# Shaping a nanobody against a GspE N-terminal domain

The target is a Phycisphaerae protein containing the N-terminal domain of the type II secretion protein GspE: MRIGEMLVSAGLLSSEQVDEILRKQQSHPEPFGLLAQRMFGTDTTDIERIWTQTTIRMNEVIRPDTEAIDDFVIDLLTRRQAWQFRFLPLRIDSSGTLIAATTRSQLSRAVRFATRVLDRPCSFVLTDSEFLAENLEAYYALPGLDHHVIEGEPLQGALQAGDDAA

The starting binder is a 120-residue nanobody: QVQLQESGGGLVQAGGSLRLSCAASGSIDSSYAMGWYRQAPGKEREQVAGILGGVFTKYADSVKGRFTISRDNDTVYLQMNSLKPEDTAVYYCAAYKSRRRPGEPINYYWGQGTQVTVSS

Predicted structure:
């Protein structure tokens, strides 16, 4: 289920409002949350809550096919962003939506990236922390970051040290 | 087995526009990423814009809002507006399969390049 369908189903936006946001995003890429707030006064935190809760209810934890990971989308995030938001880009679907992986426990963090920073449509799959860490290490390697940090505290200090070393 | 042919480069005054075209031949399908790179004298080649699946685009920060990449089958275009002297470079068309296992090298197909010169 896409974010637009979730928001319409929750009554936060009409289908017409969602269509206008998506058209604007395609022609002038900006974050969905910024567009929704500017165009219709919608509270970004309400969007994030609905997105997080609905995704958790509707999706099981899976392991995506690693051969389907697309390098084209990997460069959309910096190494810092991928680890900070526990956000693993996987591919685009036939409609141009970015498909990304994160864990159930870290989904709220990844959703904040999608609403506040990412300038294109996004959808999530849920995976386990081992899969997420292995692929963040493979595609976004930073010293000192591994599976132990996926469920832990914010990465601010570690990311600053990694930037200095890089 | 993929061959790329660029066209549309030239000399233009600052503030002007150019449209680059790149025709691909060979076995190109929607699984190939295509894009434009540029190399100015004394600098490394950098990505300017990329497109995958006909609608999924990405741009260098220095060109966002001024350049538009598009693709029609095996031809990729770069519409360049509000050109600046800093955009002066040889522009290369590129294509590659972007789905690969981590650590596998990217095999780029490159065009010959077309010169874009923006005078002040």
């Amino acid at each position: 289920m896409r974010i637009g369908e979730m928001l319409v189903s929750a009554g936060l936006l009409s289908s017409e409002q969602v269509d206008e946001i998506l058209r604007k995003q395609q022609s002038h890429p900006e974050p969905f949350g910024l567009l929704a707030q500017r165009m219709f006064g919608t509270d970004t935190t309400d969007i994030e809550r609905i997105w997080t809760q609905t995704t958790i209810r509707m999706n099981e934890v899976i392991r995506p096919d690693t051969e389907a990971i697309d390098d084209f989308v990997i460069d959309l995030l910096t190494r810092r962003q991928a680890w900070q938001f526990r956000f693993l880009p996987l591919r685009i679907d036939s409609s141009g939506t970015l498909i990304a992986a994160t864990t159930r426990s870290q989904l709220s963090r990844a959703v904040r990236f999608a609403t506040r920073v990412l300038d294109r449509p996004c959808s999530f799959v849920l995976t386990d922390s081992e899969f997420l860490a292995e692929n963040l290490e493979a595609y976004y390697a930073l010293p000192g970051l591994d599976h132990h940090v996926i469920e832990g505290e914010p990465l601010q200090g570690a990311l600053q040290a990694g930037d200095d070393a890089a | 087995q993929v061959q790329l042919q660029e066209s549309g480069g030239g000399l233009v005054q600052a503030g002007g526009s150019l449209r680059l075209s790149c025709a691909a031949s060979g076995s190109i399908d929607s699984s190939y990423a295509m894009g434009w790179y540029r190399q100015a004298p004394g600098k490394e080649r950098e990505q300017v814009a990329g497109i995958l699946g006909g609608v999924f685009t990405k741009y260098a920060d220095s060109v966002k809002g001024r350049f538009t990449i598009s693709r029609d089958n095996d031809t990729v275009y770069l519409q360049m507006n509000s050109l600046k002297p800093e955009d002066t470079a040889v522009y290369y068309c590129a294509a590659y399969k972007s789905r690969r296992r981590p650590g596998e090298p990217i095999n780029y197909y490159w065009g010959q390049g077309t010169q874009v010169t923006v005078s002040s």

## The site

The target presents an acidic stretch, E67, D70, D71 and D75, alongside the hydrophobic F72, V73, L76 and I92. Binder residues A33, L52, F56 and K58 gather around F72, while CDR3 runs along the acids. Numbering is sequential along each chain, rather than by an antibody scheme.

All structures and binding outcomes here are computed predictions, not measurements. Each variant makes three swaps in the reference, the best binder so far, so its outcome belongs to the set.

## The aromatic center and its acidic rim

With K58Y, R100H and P102L introduced, predicted affinity falls sharply. In the reference, binder K58 forms a salt bridge with target D75, R100 forms one with D71, and P102 rests on target Y139. The variant has no reliable pose, but giving up two positive charges beside an acidic surface is a plausible cause.

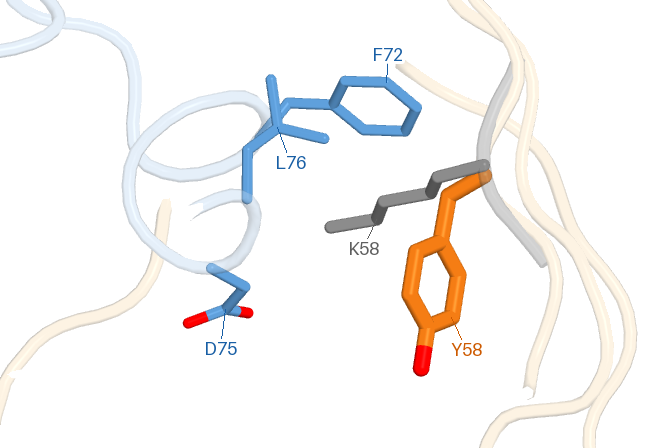
K58Y overlaid on the reference pose near target F72, D75 and L76, with the old side chain gray, the new one orange and target residues blue. In every panel, a dashed line is a polar contact in that particular model; the discussion ignores those that don't recur across predictions.

The combination A33Y, V55L and Y96R greatly weakens predicted binding, and no dependable complex emerges. Binder A33 sits against target F72, where a tyrosine may not fit. V55 and Y96 only graze target G96 and F72, respectively.

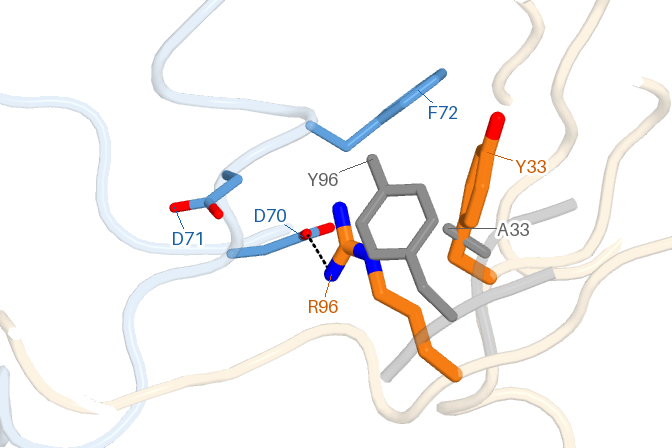
Y96R and A33Y beside target D70, D71 and F72.

With I51G, Y96F and P102G, modelled engagement likely fades badly. Binder I51 and Y96 make only glancing contact with target F72, and P102 meets Y139, so lost contacts explain little. The pose is unresolved; two new glycines may leave the loops too flexible.

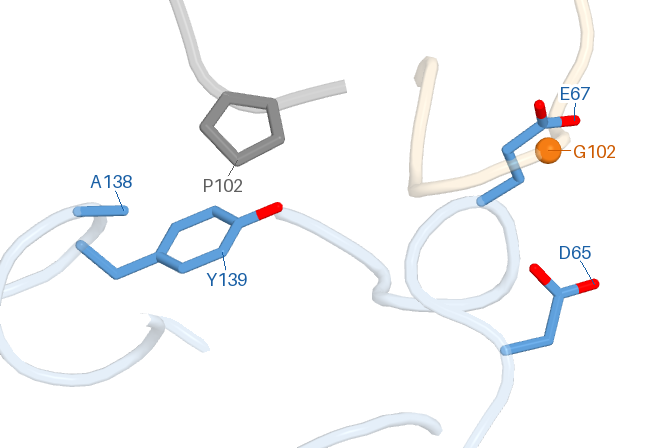
P102G overlaid on the reference pose near target E67, A138 and Y139.

The next variant carries F56G, R99K and R101E, and the predicted verdict is stabilizing for binding. Binder F56 had covered a broad patch including target F72, V73, L76 and I92, whereas glycine just brushes F72 and I92. E101 also gives up the salt bridge that R101 made with target E67.

In exchange, binder K99 hydrogen-bonds to the target's A68 backbone and pairs with D70; the old arginine had lain near the like-charged target R91. Binder L52 trades target I92 for D70, V55 settles on G96, and Y59 reaches P29. Better seating of both loops may outweigh the losses. This variant becomes the reference.

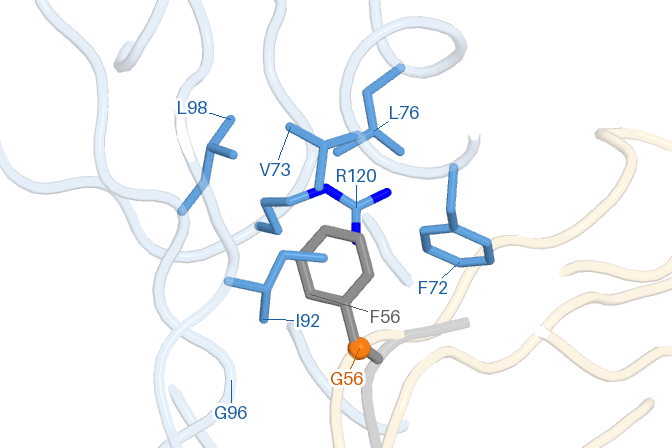
F56G beside target F72, V73, L76 and I92.

A variant with Y96W, P102K and I106L is expected to gain affinity. Binder W96 only skims target F72, K102 loses the contact with Y139, and L106 touches D71 more lightly than isoleucine did. Binder S98 also sheds some contacts. None of this explains the gain, though added positive charge might suit the acidic surface. All three swaps pass into the new reference.

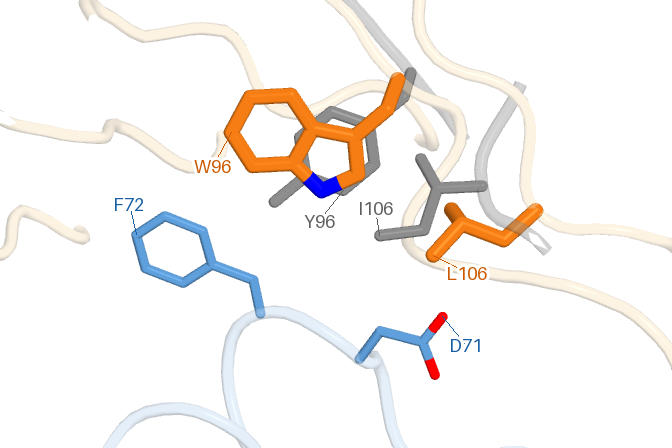
Y96W and I106L near target D71 and F72.

## CDR3 and CDR2 along the D70 to F72 stretch

Once G56S, K99T and R100S are introduced, predicted affinity drops steeply, with no credible pose. Binder G56 lies at the edge of target F72 and I92, K99 bonds to the A68 backbone, and R100 pairs with D71. Short, neutral side chains at 99 and 100 probably lack the reach and charge to take over.

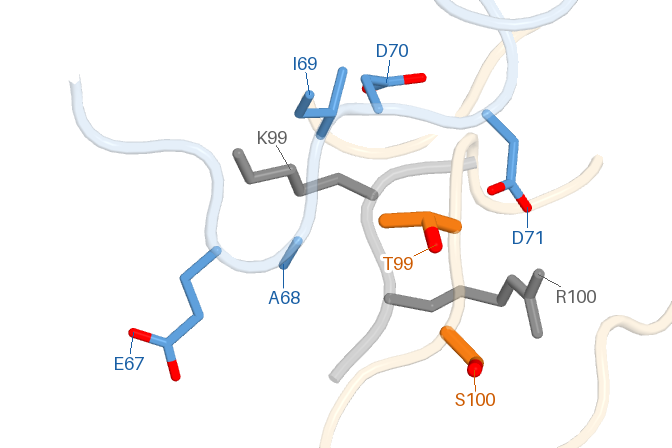
K99T and R100S overlaid on the reference pose along target A68, D70 and D71.

Together, G50M, K58W and S98I severely weaken computed binding. Binder G50 and K58 border target F72, while S98 hydrogen-bonds to D70 and pairs backbone to backbone with D71. No pose can be trusted, but all three replacements add bulk, and isoleucine has no hydroxyl to offer D70.

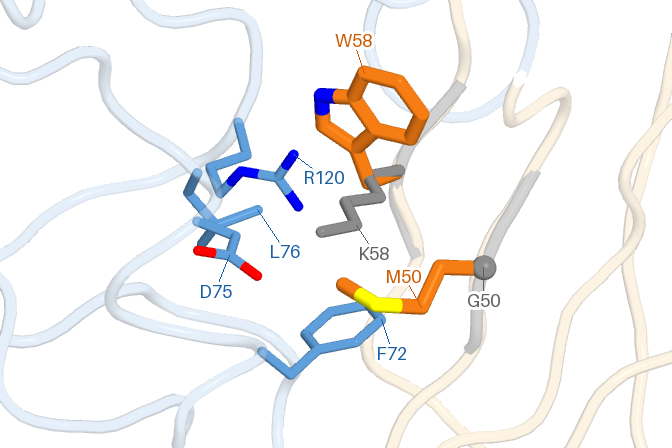
K58W and G50M overlaid on the reference pose near target F72, D75 and L76.

The A33G, L52E and Y59F variant's predicted engagement likely declines steeply, leaving its placement uncertain. Binder A33 and L52 both lean on target F72, and Y59 on P29. Glycine removes a methyl group from that packing, and glutamate at 52 would probably be repelled by target D70.

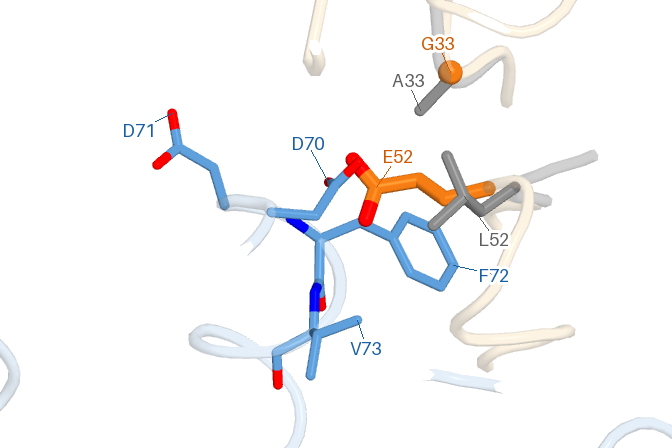
L52E and A33G overlaid on the reference pose near target D70 and F72.

For I51M, S98Y and L106N, the modelled verdict is strongly destabilizing. The binder adopts a different pose: Y98 hydrogen-bonds to target R79 and lies against Y140, replacing the serine's bonds to D70 and D71. Binder M51 grazes target D71 instead of F72, and N106 has no lasting contact. Tyrosine may be too large for the original seat.

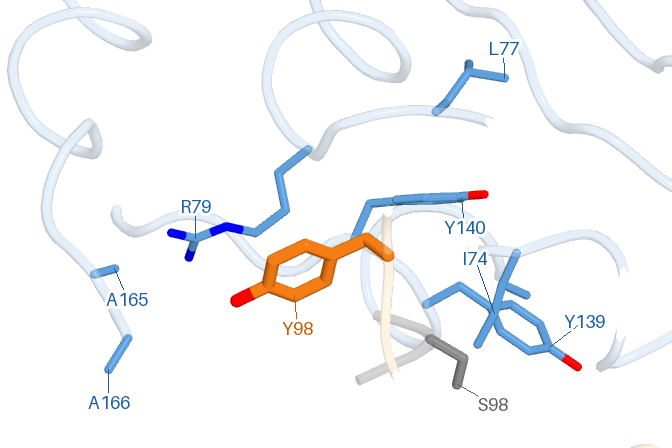
S98Y near target R79 and Y140, with the reference binder laid onto the new pose.

The Y59K, S98E and L106P variant is predicted to lose much of its affinity and finds no convincing pose. Lysine replaces the ring that rests on target P29, and glutamate at 98 would face the acids D70 and D71. Proline at 106, a position with little target contact, may distort CDR3.

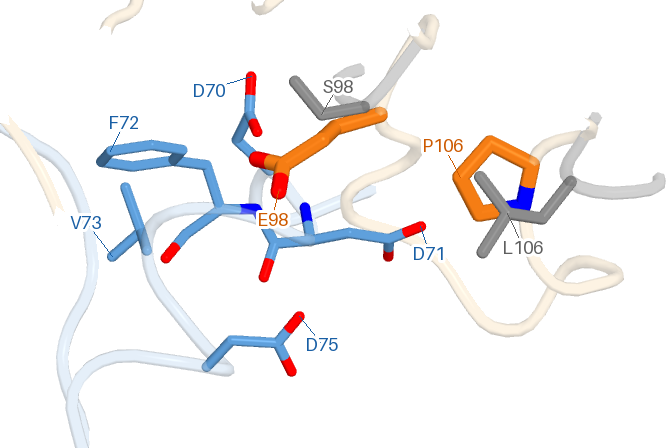
S98E and L106P overlaid on the reference pose near target D70, D71 and F72.

With W96R, S98T and R100L in place, computed affinity falls far, and the arrangement is undetermined. Leucine cannot keep the salt bridge from binder R100 to target D71, and arginine at 96, on the fringe of F72, apparently does not compensate. Threonine retains a hydroxyl at 98, but its branch may crowd the paired backbones.

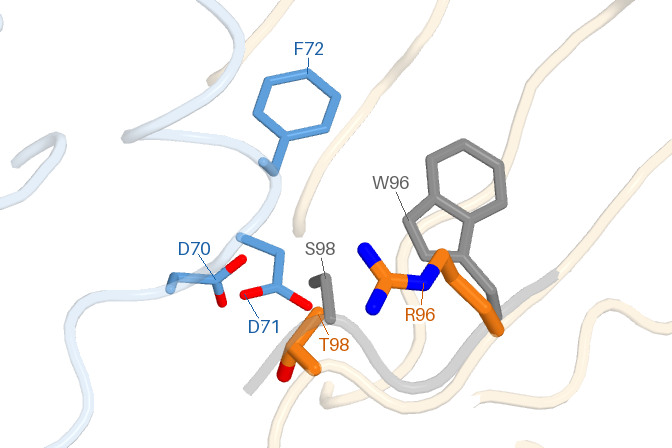
W96R and S98T overlaid on the reference pose near target D70, D71 and F72.

## The CDR2 face

Combining L52N, S98G and L106I greatly weakens predicted binding. Binder N52 still meets target F72 and adds a hydrogen bond to D70, while K58 regains its salt bridge with D75. However, G98 loses the bonds to target D70 and D71, and I106 makes no steady contact. Binder V55, Y59 and K99 lose their packing on target G96, P29 and D70, respectively. The new polar contacts seem a poor exchange for this wider loosening.

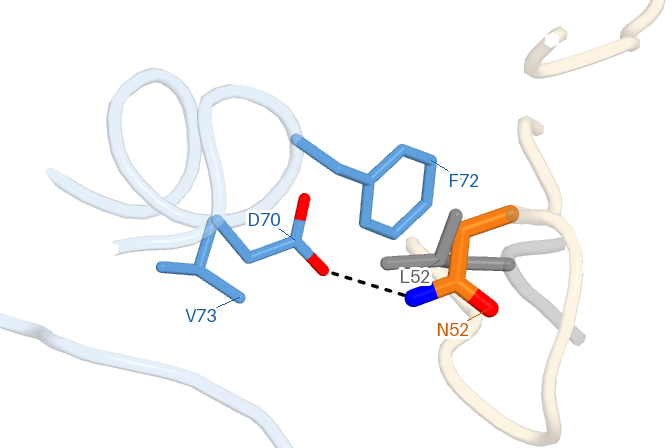
L52N beside target D70, F72 and V73.

With V55G, G56F and W96Y, modelled engagement likely diminishes greatly, and no firm pose remains. Two swaps restore starting residues, while V55G removes the side chain lying on target G96. The starting design accommodated F56 and Y96, so their effect may depend on the surrounding sequence.

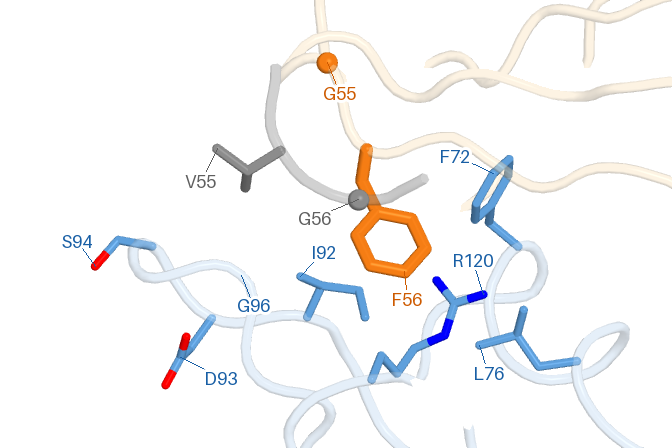
G56F and V55G near target F72, I92 and G96.

The set L52V, K58I and L106V earns a predicted verdict of strongly destabilizing, without a reliable structure. Binder L52 spans target D70 and F72, K58 lies across F72 and L76, and L106 brushes D71. The shorter, beta-branched replacements may fail to reach these partners.

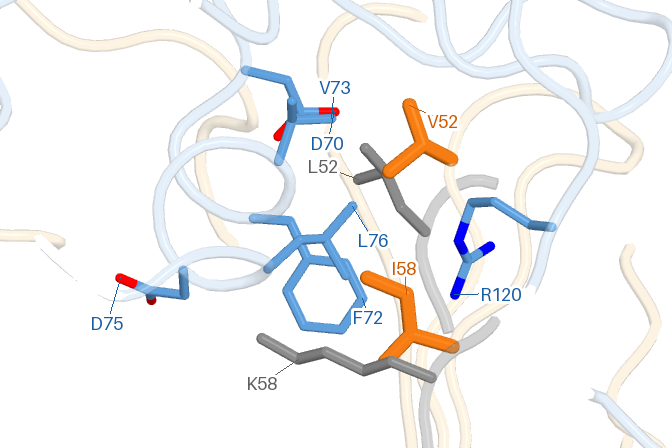
K58I and L52V near target D70, F72 and L76.

A binder with I51R, L52F and G56T is expected to lose a great deal of affinity. All three positions adjoin target F72, though 51 and 56 touch it only lightly. The pose is uncertain, but arginine may disturb the binder's own packing, and phenylalanine may overfill the leucine's space.

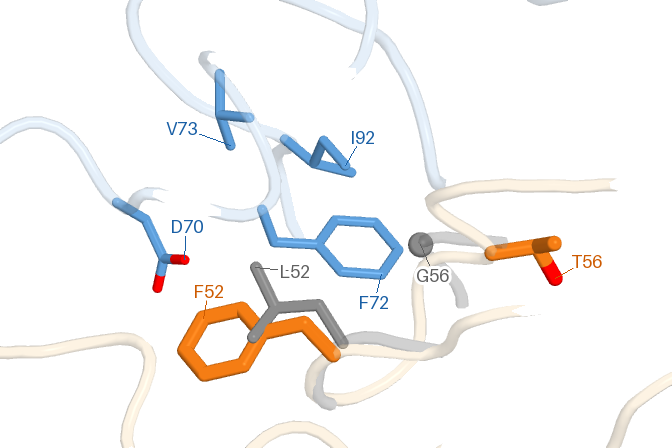
L52F and G56T overlaid on the reference pose near target D70, F72 and I92.

With G50D, V55T and Y59W introduced, predicted affinity plunges and the complex is poorly defined. Aspartate would put a charge beside the ring of target F72. Threonine makes the contact with target G96 more polar, and tryptophan enlarges the ring facing P29; any of these could contribute.

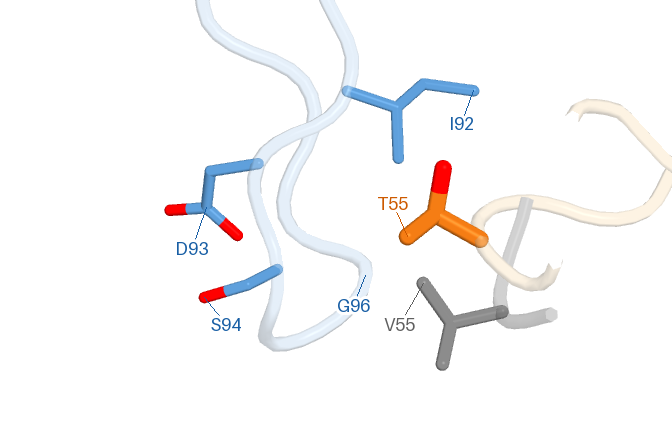
V55T overlaid on the reference pose near target I92, S94 and G96.

The swaps L52W, K99Y and L106N greatly weaken modelled binding, yielding no trustworthy pose. Tryptophan may be too bulky against target D70 and F72. Tyrosine removes the amine that binder K99 offers the target's A68 backbone, and asparagine alters a marginal contact with D71.

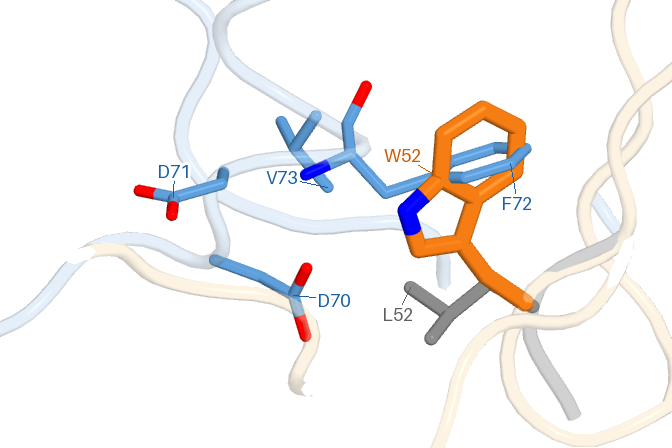
L52W overlaid on the reference pose near target D70, F72 and V73.

## What the target asks of a binder

The best design carries F56G, Y96W, R99K, R101E, P102K and I106L: QVQLQESGGGLVQAGGSLRLSCAASGSIDSSYAMGWYRQAPGKEREQVAGILGGVGTKYADSVKGRFTISRDNDTVYLQMNSLKPEDTAVYYCAAWKSKREKGEPLNYYWGQGTQVTVSS

It has a confidently modelled interface and is predicted to bind far better than the start.

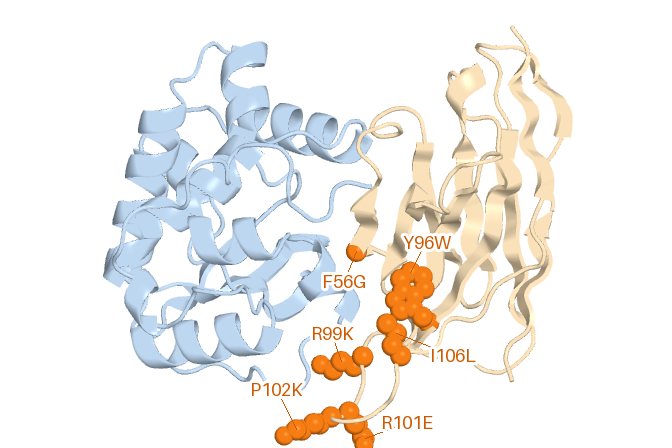
The final complex, with the target pale blue, the binder pale orange and the changed side chains as orange spheres.

The predictions favor enclosing target F72 with a small A33, a medium-sized hydrophobic L52 and the long chain of K58, which also covers L76. Along the acidic stretch, they favor a compact hydrogen-bonding serine at 98 for target D70 and D71, lysine at 99 for A68 and D70, and arginine at 100 for D71. At the edges, binder V55 rests on target G96, Y59 rests on P29, the T57 backbone bonds to R120, and framework K64 pairs with D119.

The models disfavor sets that add bulk at 33, 50, 52 or 58, place acids beside target D70, remove the positive charge at 99 or 100, or replace S98. No swap is tested alone, so these preferences remain inferences. Extensive contact is not sufficient either: the favored design gives up the broad packing of binder F56 and the salt bridge of R101.